The target is the phenyloxazoline synthase MbtB from Actinomycetes.

Target sequence: MDKSPNPTEQDLRETLAPLLGIDPAEIDPDANLVVLGLSSLEIMRLISRWRKSGVPAQFDALVAAPTLNGWIAHFAAVTGAPAVESGTGR

Starting nanobody, numbered sequentially along the chain: EVQLVESGGGLVQPGGSLTLSCAASGFTFSIYPMAWYRQAPGKKRELVAGIYDDGSTVYMDSVKGRFTISRDNAKNSVYLQMNSLRAEDTAVYYCAALLSDNPDNDYWGQGTLVTVSS

Co-folded model of the target and the binder:
């Protein structure tokens, strides 16, 4: 009964915040990370790290939905785990 | 010791083609991502194309459809086929091995100059 290898939303916030130069709590889960300043190089490096830990993330998918919620959904899809998105008010 | 040796650069007319090669040694090539970067005079170094250990690829938008990155794990080599070259592709092209998630630990070759000029 092993823990999922997928980064949690908090894991992503802690990883991305130093790259973006902002507080982890300030990252809107639906904000466009590329618009916030995340580069293609940084995404390629993150994918390498995640693949080594068992998450076979795909660059084209991450840049197609470049948000915390989009990335969480992608991780679930590539590892077969259920997707868990940040809530909406709806 | 990690070594990356680029070759294949040169002078080419607009619309022409070149193939860049990078021979790698000193690390387990097959398990790491490789990339081509370029730096034009007065500009920041930018990612051109990357290739992961499983063969999946990434490209910057301005080169999609014109450039193809590939790797041959048996020869410890990565290649960049550049077609339909334009003047804005003029730059020094660098091969890079992405050996960790820390950019200070990346290894870079010496670079090979590509000049696209009519």
């Amino acid at each position: 009964m092993d823990k999922s290898p997928n980064p949690t939303e908090q894991d992503l916030r802690e990883t991305l915040a130093p790259l973006l130069g902002i507080d982890p709590a300030e990252i809107d889960p639906d904000a466009n990370l590329v618009v916030l300043g995340l580069s293609s190089l940084e995404i390629m490096r993150l994918i390498s790290r995640w693949r080594k830990s068992g998450v076979p993330a795909q660059f084209d998918a991450l840049v197609a939905a470049p948000t915390l919620n989009g990335w969480i959904a992608h991780f679930a899809a590539v590892t077969g785990a259920p997707a868990v998105e940040s809530g909406t008010g709806r | 010791e990690v070594q990356l040796v680029e070759s294949g650069g040169g002078l080419v007319q607009p619309g022409g083609s070149l193939t860049l090669s990078c021979a790698a040694s000193g690390f387990t090539f097959s398990i790491y991502p490789m990339a081509w970067y370029r730096q034009a005079p007065g500009k920041k170094r930018e990612l051109v194309a990357g290739i992961y250990d499983d063969g999946s690829t990434v490209y910057m938008d301005s080169v999609k459809g014109r450039f193809t990155i590939s790797r041959d794990n048996a020869k410890n080599s990565v290649y960049l086929q550049m077609n339909s070259l334009r003047a804005e592709d003029t730059a020094v092209y660098y091969c890079a091995a992405l050996l960790s998630d820390n950019p200070d630990n990346d290894y870079w070759g010496q670079g090979t100059l590509v000049t696209v000029s009519s």

All structures and outcomes described here are computed predictions, and none has been tested by experiment.

## Step 1: Positions 35, 54 and 101

Swapping A35→I in CDR1, D54→Y in CDR2 and D101→R in CDR3 leaves predicted binding about the same. The swaps add bulk and remove two negative charges, but neither the start nor the variant is placed reliably on the target, so contacts cannot explain the result. The start remains the parent, the best design so far and the basis of the next step.

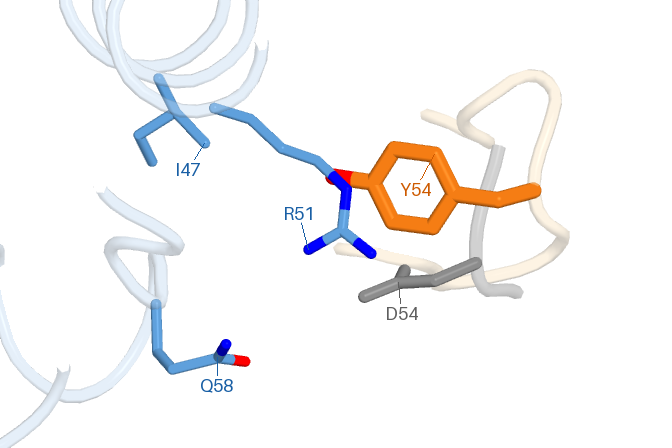
Binder swap D54→Y is shown with the old side chain in gray, the new one in orange and target residues I47, R51 and Q58 in blue. Here and below, any dashes link polar atoms that lie close in one sampled model; the description keeps to bonds found in a majority of the models.

## Step 2: Position 32

Y32→K in CDR1 makes little difference to computed binding. The lysine, a flexible cation replacing an aromatic ring, finds no consistent partner on the target, and the parent is kept.

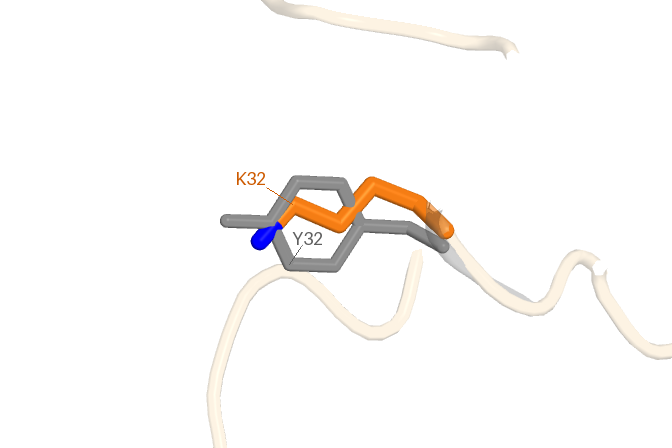
Binder swap Y32→K is shown with the old binder overlaid on the new pose and no target residue near enough to draw.

## Step 3: Positions 54, 56 and 100

D54→T and S56→P in CDR2, with S100→L in CDR3, give a predicted loss. Proline restricts the backbone and leucine replaces a small hydrogen-bonding group, but with the binding mode uncertain, the cause is unknown.

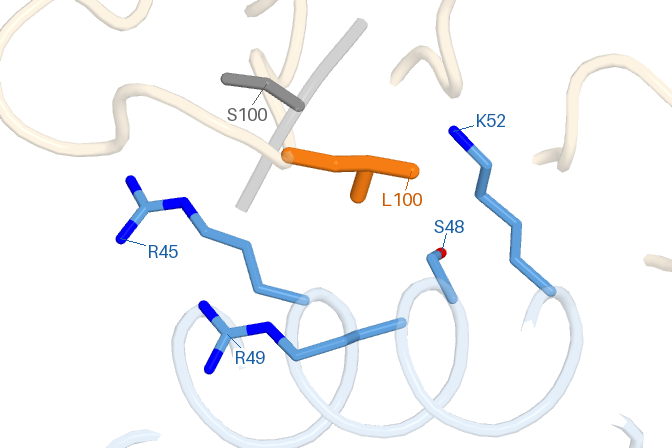
Binder swap S100→L appears with target R45, S48, R49 and K52.

## Step 4: Positions 32, 50 and 52

The combination of Y32→W in CDR1 with G50→W and Y52→M in CDR2 is expected to hurt binding. Two tyrosine hydroxyls disappear and a large ring replaces a glycine. No dependable complex shows which change matters, and the swaps are dropped.

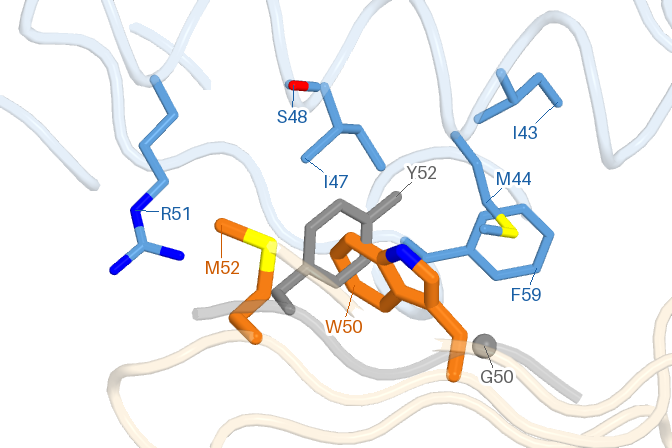
Binder swaps Y52→M and G50→W appear with target I43, M44, I47, S48, R51 and F59.

## Step 5: Positions 34, 51 and 53

With M34→H in CDR1 and I51→F and D53→Y in CDR2, computed binding goes down. Positions 34 and 51 usually face a nanobody's core, so the swaps may disturb the support beneath the loops, although there are no trustworthy contacts to consult. The start is still the parent.

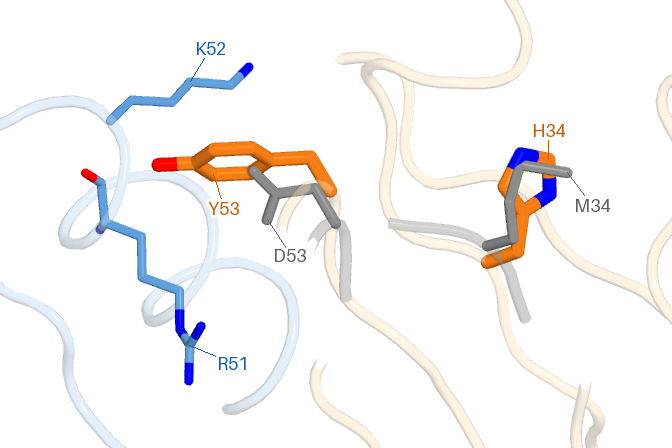
Binder swaps D53→Y and M34→H appear with target R51 and K52.

## Step 6: Position 58

V58→N in CDR2 brings a predicted gain. The nanobody now takes a well-defined position, with N58 lying against target F59. A polar amide is no obvious improvement on valine beside a phenyl ring, so this contact alone does not explain the gain. The variant becomes the parent.

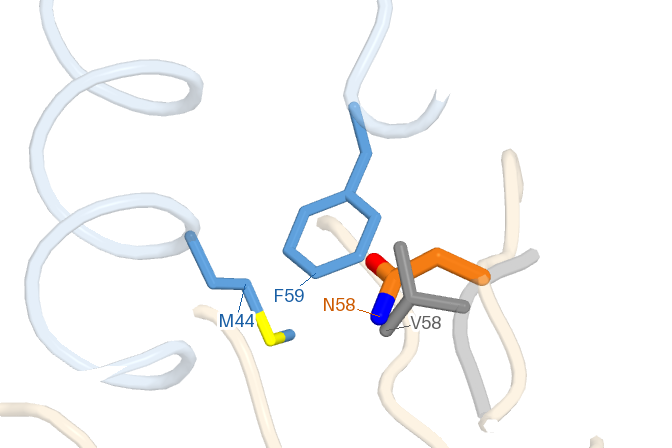
Binder swap V58→N appears with target M44 and F59.

## Step 7: Positions 51, 98 and 101

I51→E in CDR2, together with L98→Q and D101→E in CDR3, is predicted to weaken binding greatly. In the parent, binder I51 grazes target M44, binder L98 rests on target L41 and M44, and binder D101 forms a salt bridge with target R49. The variant has no reliable placement. Putting polar groups near the hydrophobic patch of this target helix is a plausible cause, though the swaps cannot be separated. None is kept.

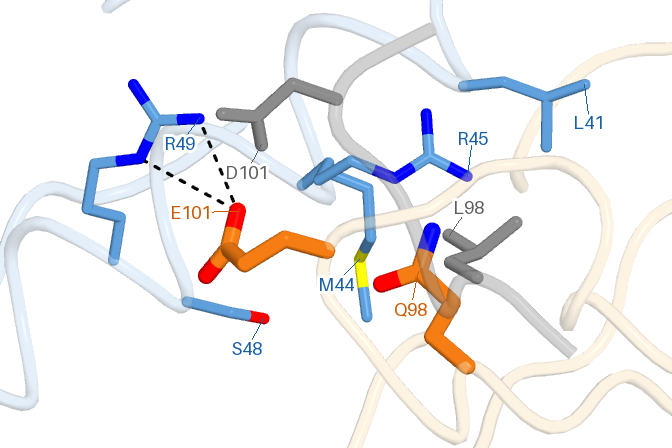
Binder swaps L98→Q and D101→E appear with target L41, M44, R45, S48 and R49.

## Step 8: Positions 58, 98 and 99

A variant carrying N58→V in CDR2 and L98→I and L99→N in CDR3 comes out ahead in the prediction. The restored valine meets target F59 as asparagine did, so the amide is dispensable in this setting. Binder I98 retains leucine's contacts with target L41 and M44 and also reaches R45. Binder N99 makes a backbone hydrogen bond to target R45, where L99 had no lasting contact.

In the binder's framework, Y37 gains hydrogen bonds to target S40 and the backbone of target L41, while L47 shifts from target L41 to M44. Backbone hydrogen bonds from binder I31 to target K52 and from binder S100 to target R45 are lost. The pattern suggests a better seating along the helix, for which no single swap can be credited. All three pass into the new parent.

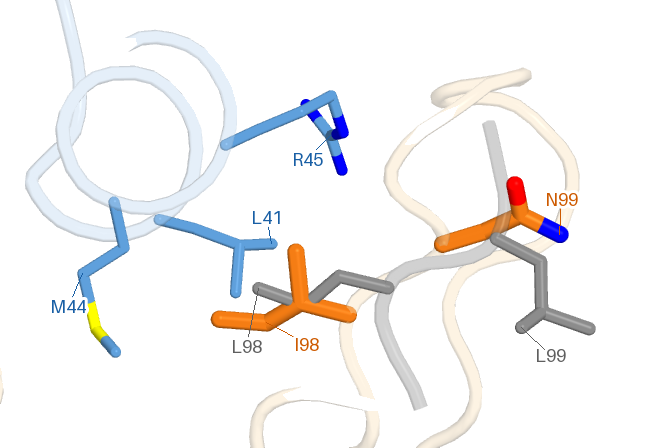
Binder swaps L98→I and L99→N appear with target L41, M44 and R45.

## Step 9: Position 56

S56→Y in CDR2 produces a large predicted gain. Serine offers a hydrogen bond to target R51, whereas tyrosine lies against target R51 and Q58 and hydrogen-bonds to the backbone of target F59. Binder I31 also recovers its backbone bond to target K52. The ring probably helps by covering surface beyond serine's reach while delivering a hydroxyl to the target's main chain. This variant is now the parent.

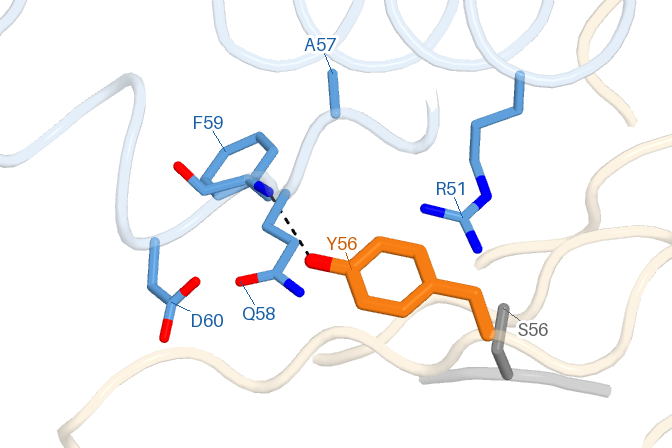
Binder swap S56→Y appears with target R51, A57, Q58, F59 and D60.

## Step 10: Position 56

Computed binding goes down with Y56→N. Asparagine still touches target R51 but gives up the contact with target Q58 and the bond to the F59 backbone, and binder M60 separates from target F59. Like serine, it seems too short to span this site, so the parent keeps its tyrosine.

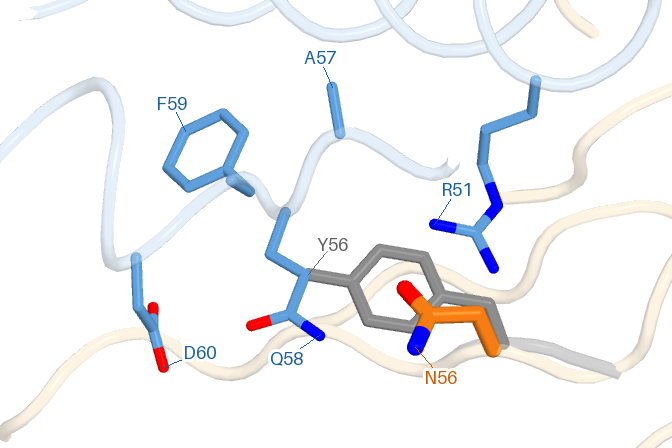
Binder swap Y56→N appears with target R51, A57, Q58, F59 and D60.

## Step 11: Positions 50, 54 and 98

G50→D and D54→R in CDR2, with I98→L in CDR3, come out far behind in the prediction. In the parent, binder G50 lies at the edge of target M44, D54 pairs with target R51, and I98 covers target L41, M44 and R45. The variant no longer docks convincingly and is set aside. An acid beside methionine and an arginine facing another arginine are both plausible liabilities. Leucine at 98 is compatible with a defined complex in step 6, but its share here is unknown.

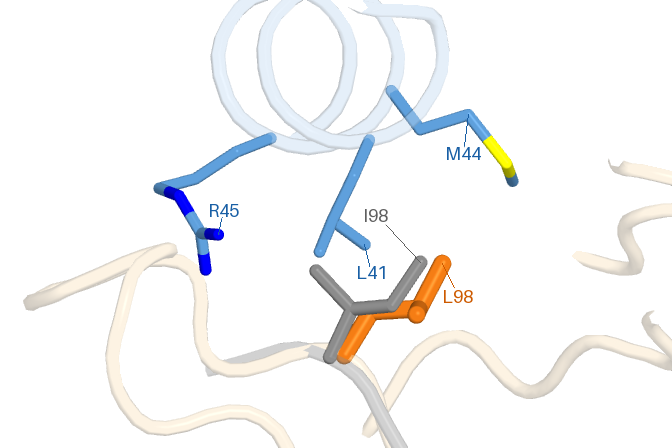
Binder swap I98→L appears with target L41, M44 and R45, with the variant overlaid on the parent's pose.

## Step 12: Positions 33, 54 and 103

A predicted loss follows P33→I in CDR1, D54→Y in CDR2 and P103→L in CDR3. Binder P33 only brushes target S48, and isoleucine adds equally faint contact with target M44 and R45. Binder Y54 lies against target R51 without the salt bridge, and L103 loses proline's contact with target R45.

Elsewhere, binder Y37 gains contact with target M44 and Y56 a hydrogen bond to target Q58, but binder I31, A35 and M60 lose contacts, and binder D61 approaches the like-charged target D60. The costs apparently outweigh the additions, and the parent stands.

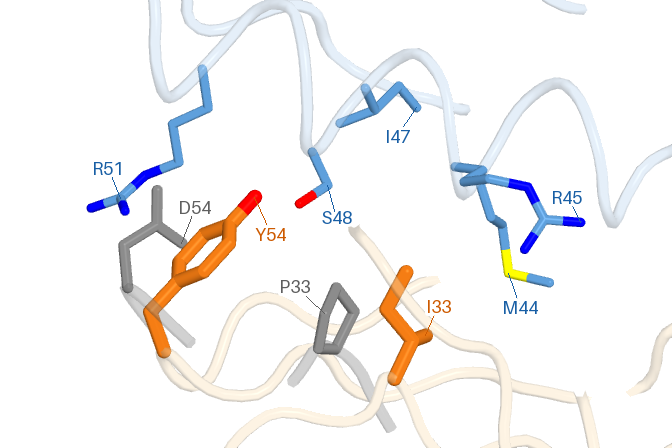
Binder swaps D54→Y and P33→I appear with target M44, R45, I47, S48 and R51.

## Step 13: Positions 33, 98 and 103

P33→L in CDR1, combined with I98→P and P103→R in CDR3, is expected to hurt binding. Binder L33 reaches target M44, but P98 retains only target L41, and R103 has no stable partner. Hydrogen bonds from binder N99 and S100 to target R45 and S48 disappear, binder A35 leaves target M44, and binder D61 again nears target D60. A distorted CDR3 could account for much of this. The parent is retained.

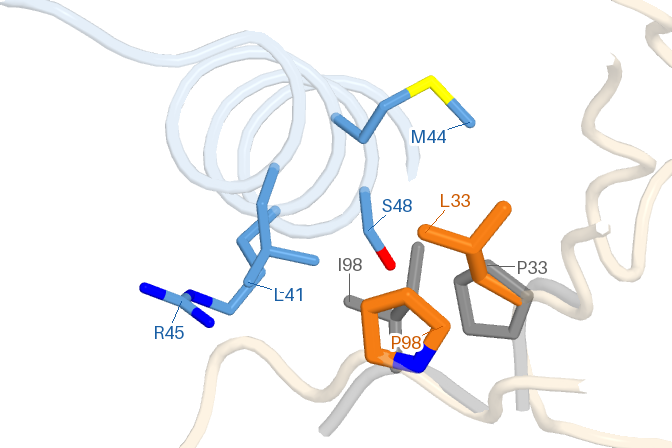
Binder swaps I98→P and P33→L appear with target L41, M44, R45 and S48.

## Step 14: Position 103

On its own, P103→D in CDR3 leaves computed binding essentially level. Aspartate loses proline's contact with target R45 and forms no steady replacement despite its complementary charge. That contact therefore seems to contribute little. The parent is unchanged.

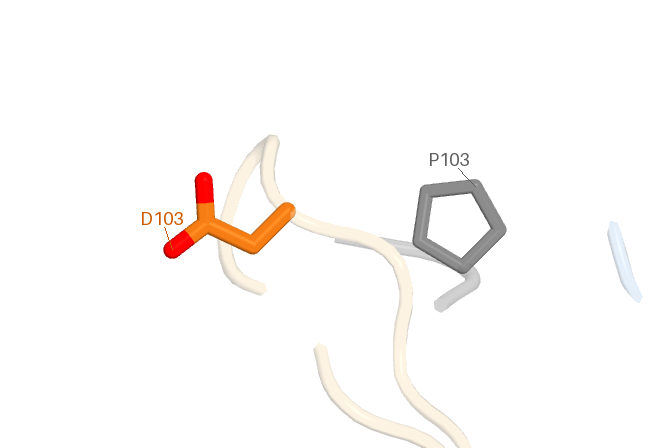
Binder swap P103→D is shown with the old binder overlaid on the new pose and no target residue near enough to draw.

## Step 15: Positions 56, 98 and 103

With Y56→W in CDR2 and I98→K and P103→Y in CDR3, predicted binding falls sharply. The complex becomes too uncertain to assign new contacts. Tryptophan lacks tyrosine's hydroxyl for the target F59 backbone, lysine brings charge to the position facing target L41 and M44, and tyrosine adds bulk where proline met target R45. Any of these may contribute, and none is carried forward.

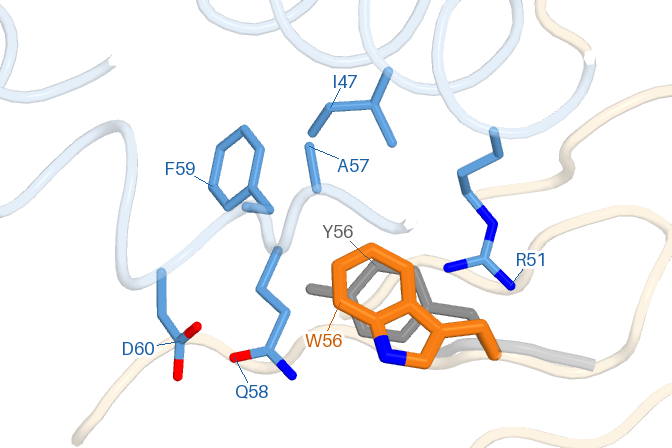
Binder swap Y56→W appears with target I47, R51, A57, Q58, F59 and D60.

## Step 16: Position 100

S100→R in CDR3 is roughly neutral in the prediction. Arginine preserves serine's hydrogen bond to target S48 and backbone bond to target R49, and additionally lies along target S48, R49 and K52. However, its charge sits near target K52, which loses its bond to binder I31. These effects may cancel, and the parent keeps serine.

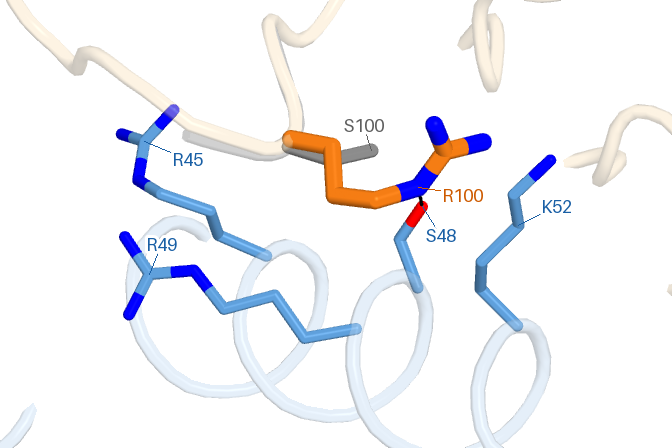
Binder swap S100→R appears with target R45, S48, R49 and K52.

## The resulting design and the target's preferences

The best design is that of step 9, which differs from the start by S56→Y, L98→I and L99→N. It comes out far ahead of the start in predicted binding and has a confidently modelled interface.

Final sequence: EVQLVESGGGLVQPGGSLTLSCAASGFTFSIYPMAWYRQAPGKKRELVAGIYDDGYTVYMDSVKGRFTISRDNAKNSVYLQMNSLRAEDTAVYYCAAINSDNPDNDYWGQGTLVTVSS

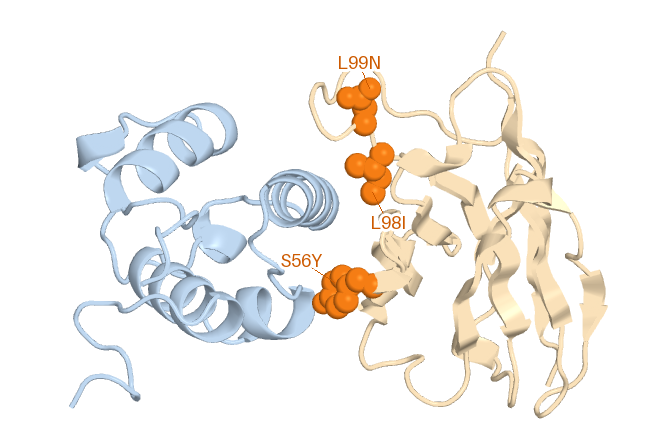
The final complex is shown with the target in pale blue, the binder in pale orange and the side chains that differ from the start as orange spheres.

The predictions favor a binder that covers target L41, M44 and F59 with nonpolar side chains, supplied here by A35, L47, V58, M60 and I98. Tyrosines combine this coverage with hydrogen bonding: binder Y52 lies over target M44, I47 and S48, and binder Y37, Y52 and Y56 each bond to the target's backbone. The clearest evidence is at binder position 56, where single swaps place tyrosine ahead of both serine and asparagine.

Around this patch, the target's basic residues are matched by acids and backbone groups. Binder D53, D54 and D106 form modelled salt bridges with target K52, R51 and R45, respectively, while binder I31, N99 and S100 add backbone hydrogen bonds. Arginine at binder position 100 and aspartate at 103 are tolerated without predicted benefit.

The predictions disfavor short polar residues at binder position 56. More tentatively, because these swaps occur only in combinations, they argue against polar residues or proline at 98, acids at 50 or 51, and removing the acid at 54.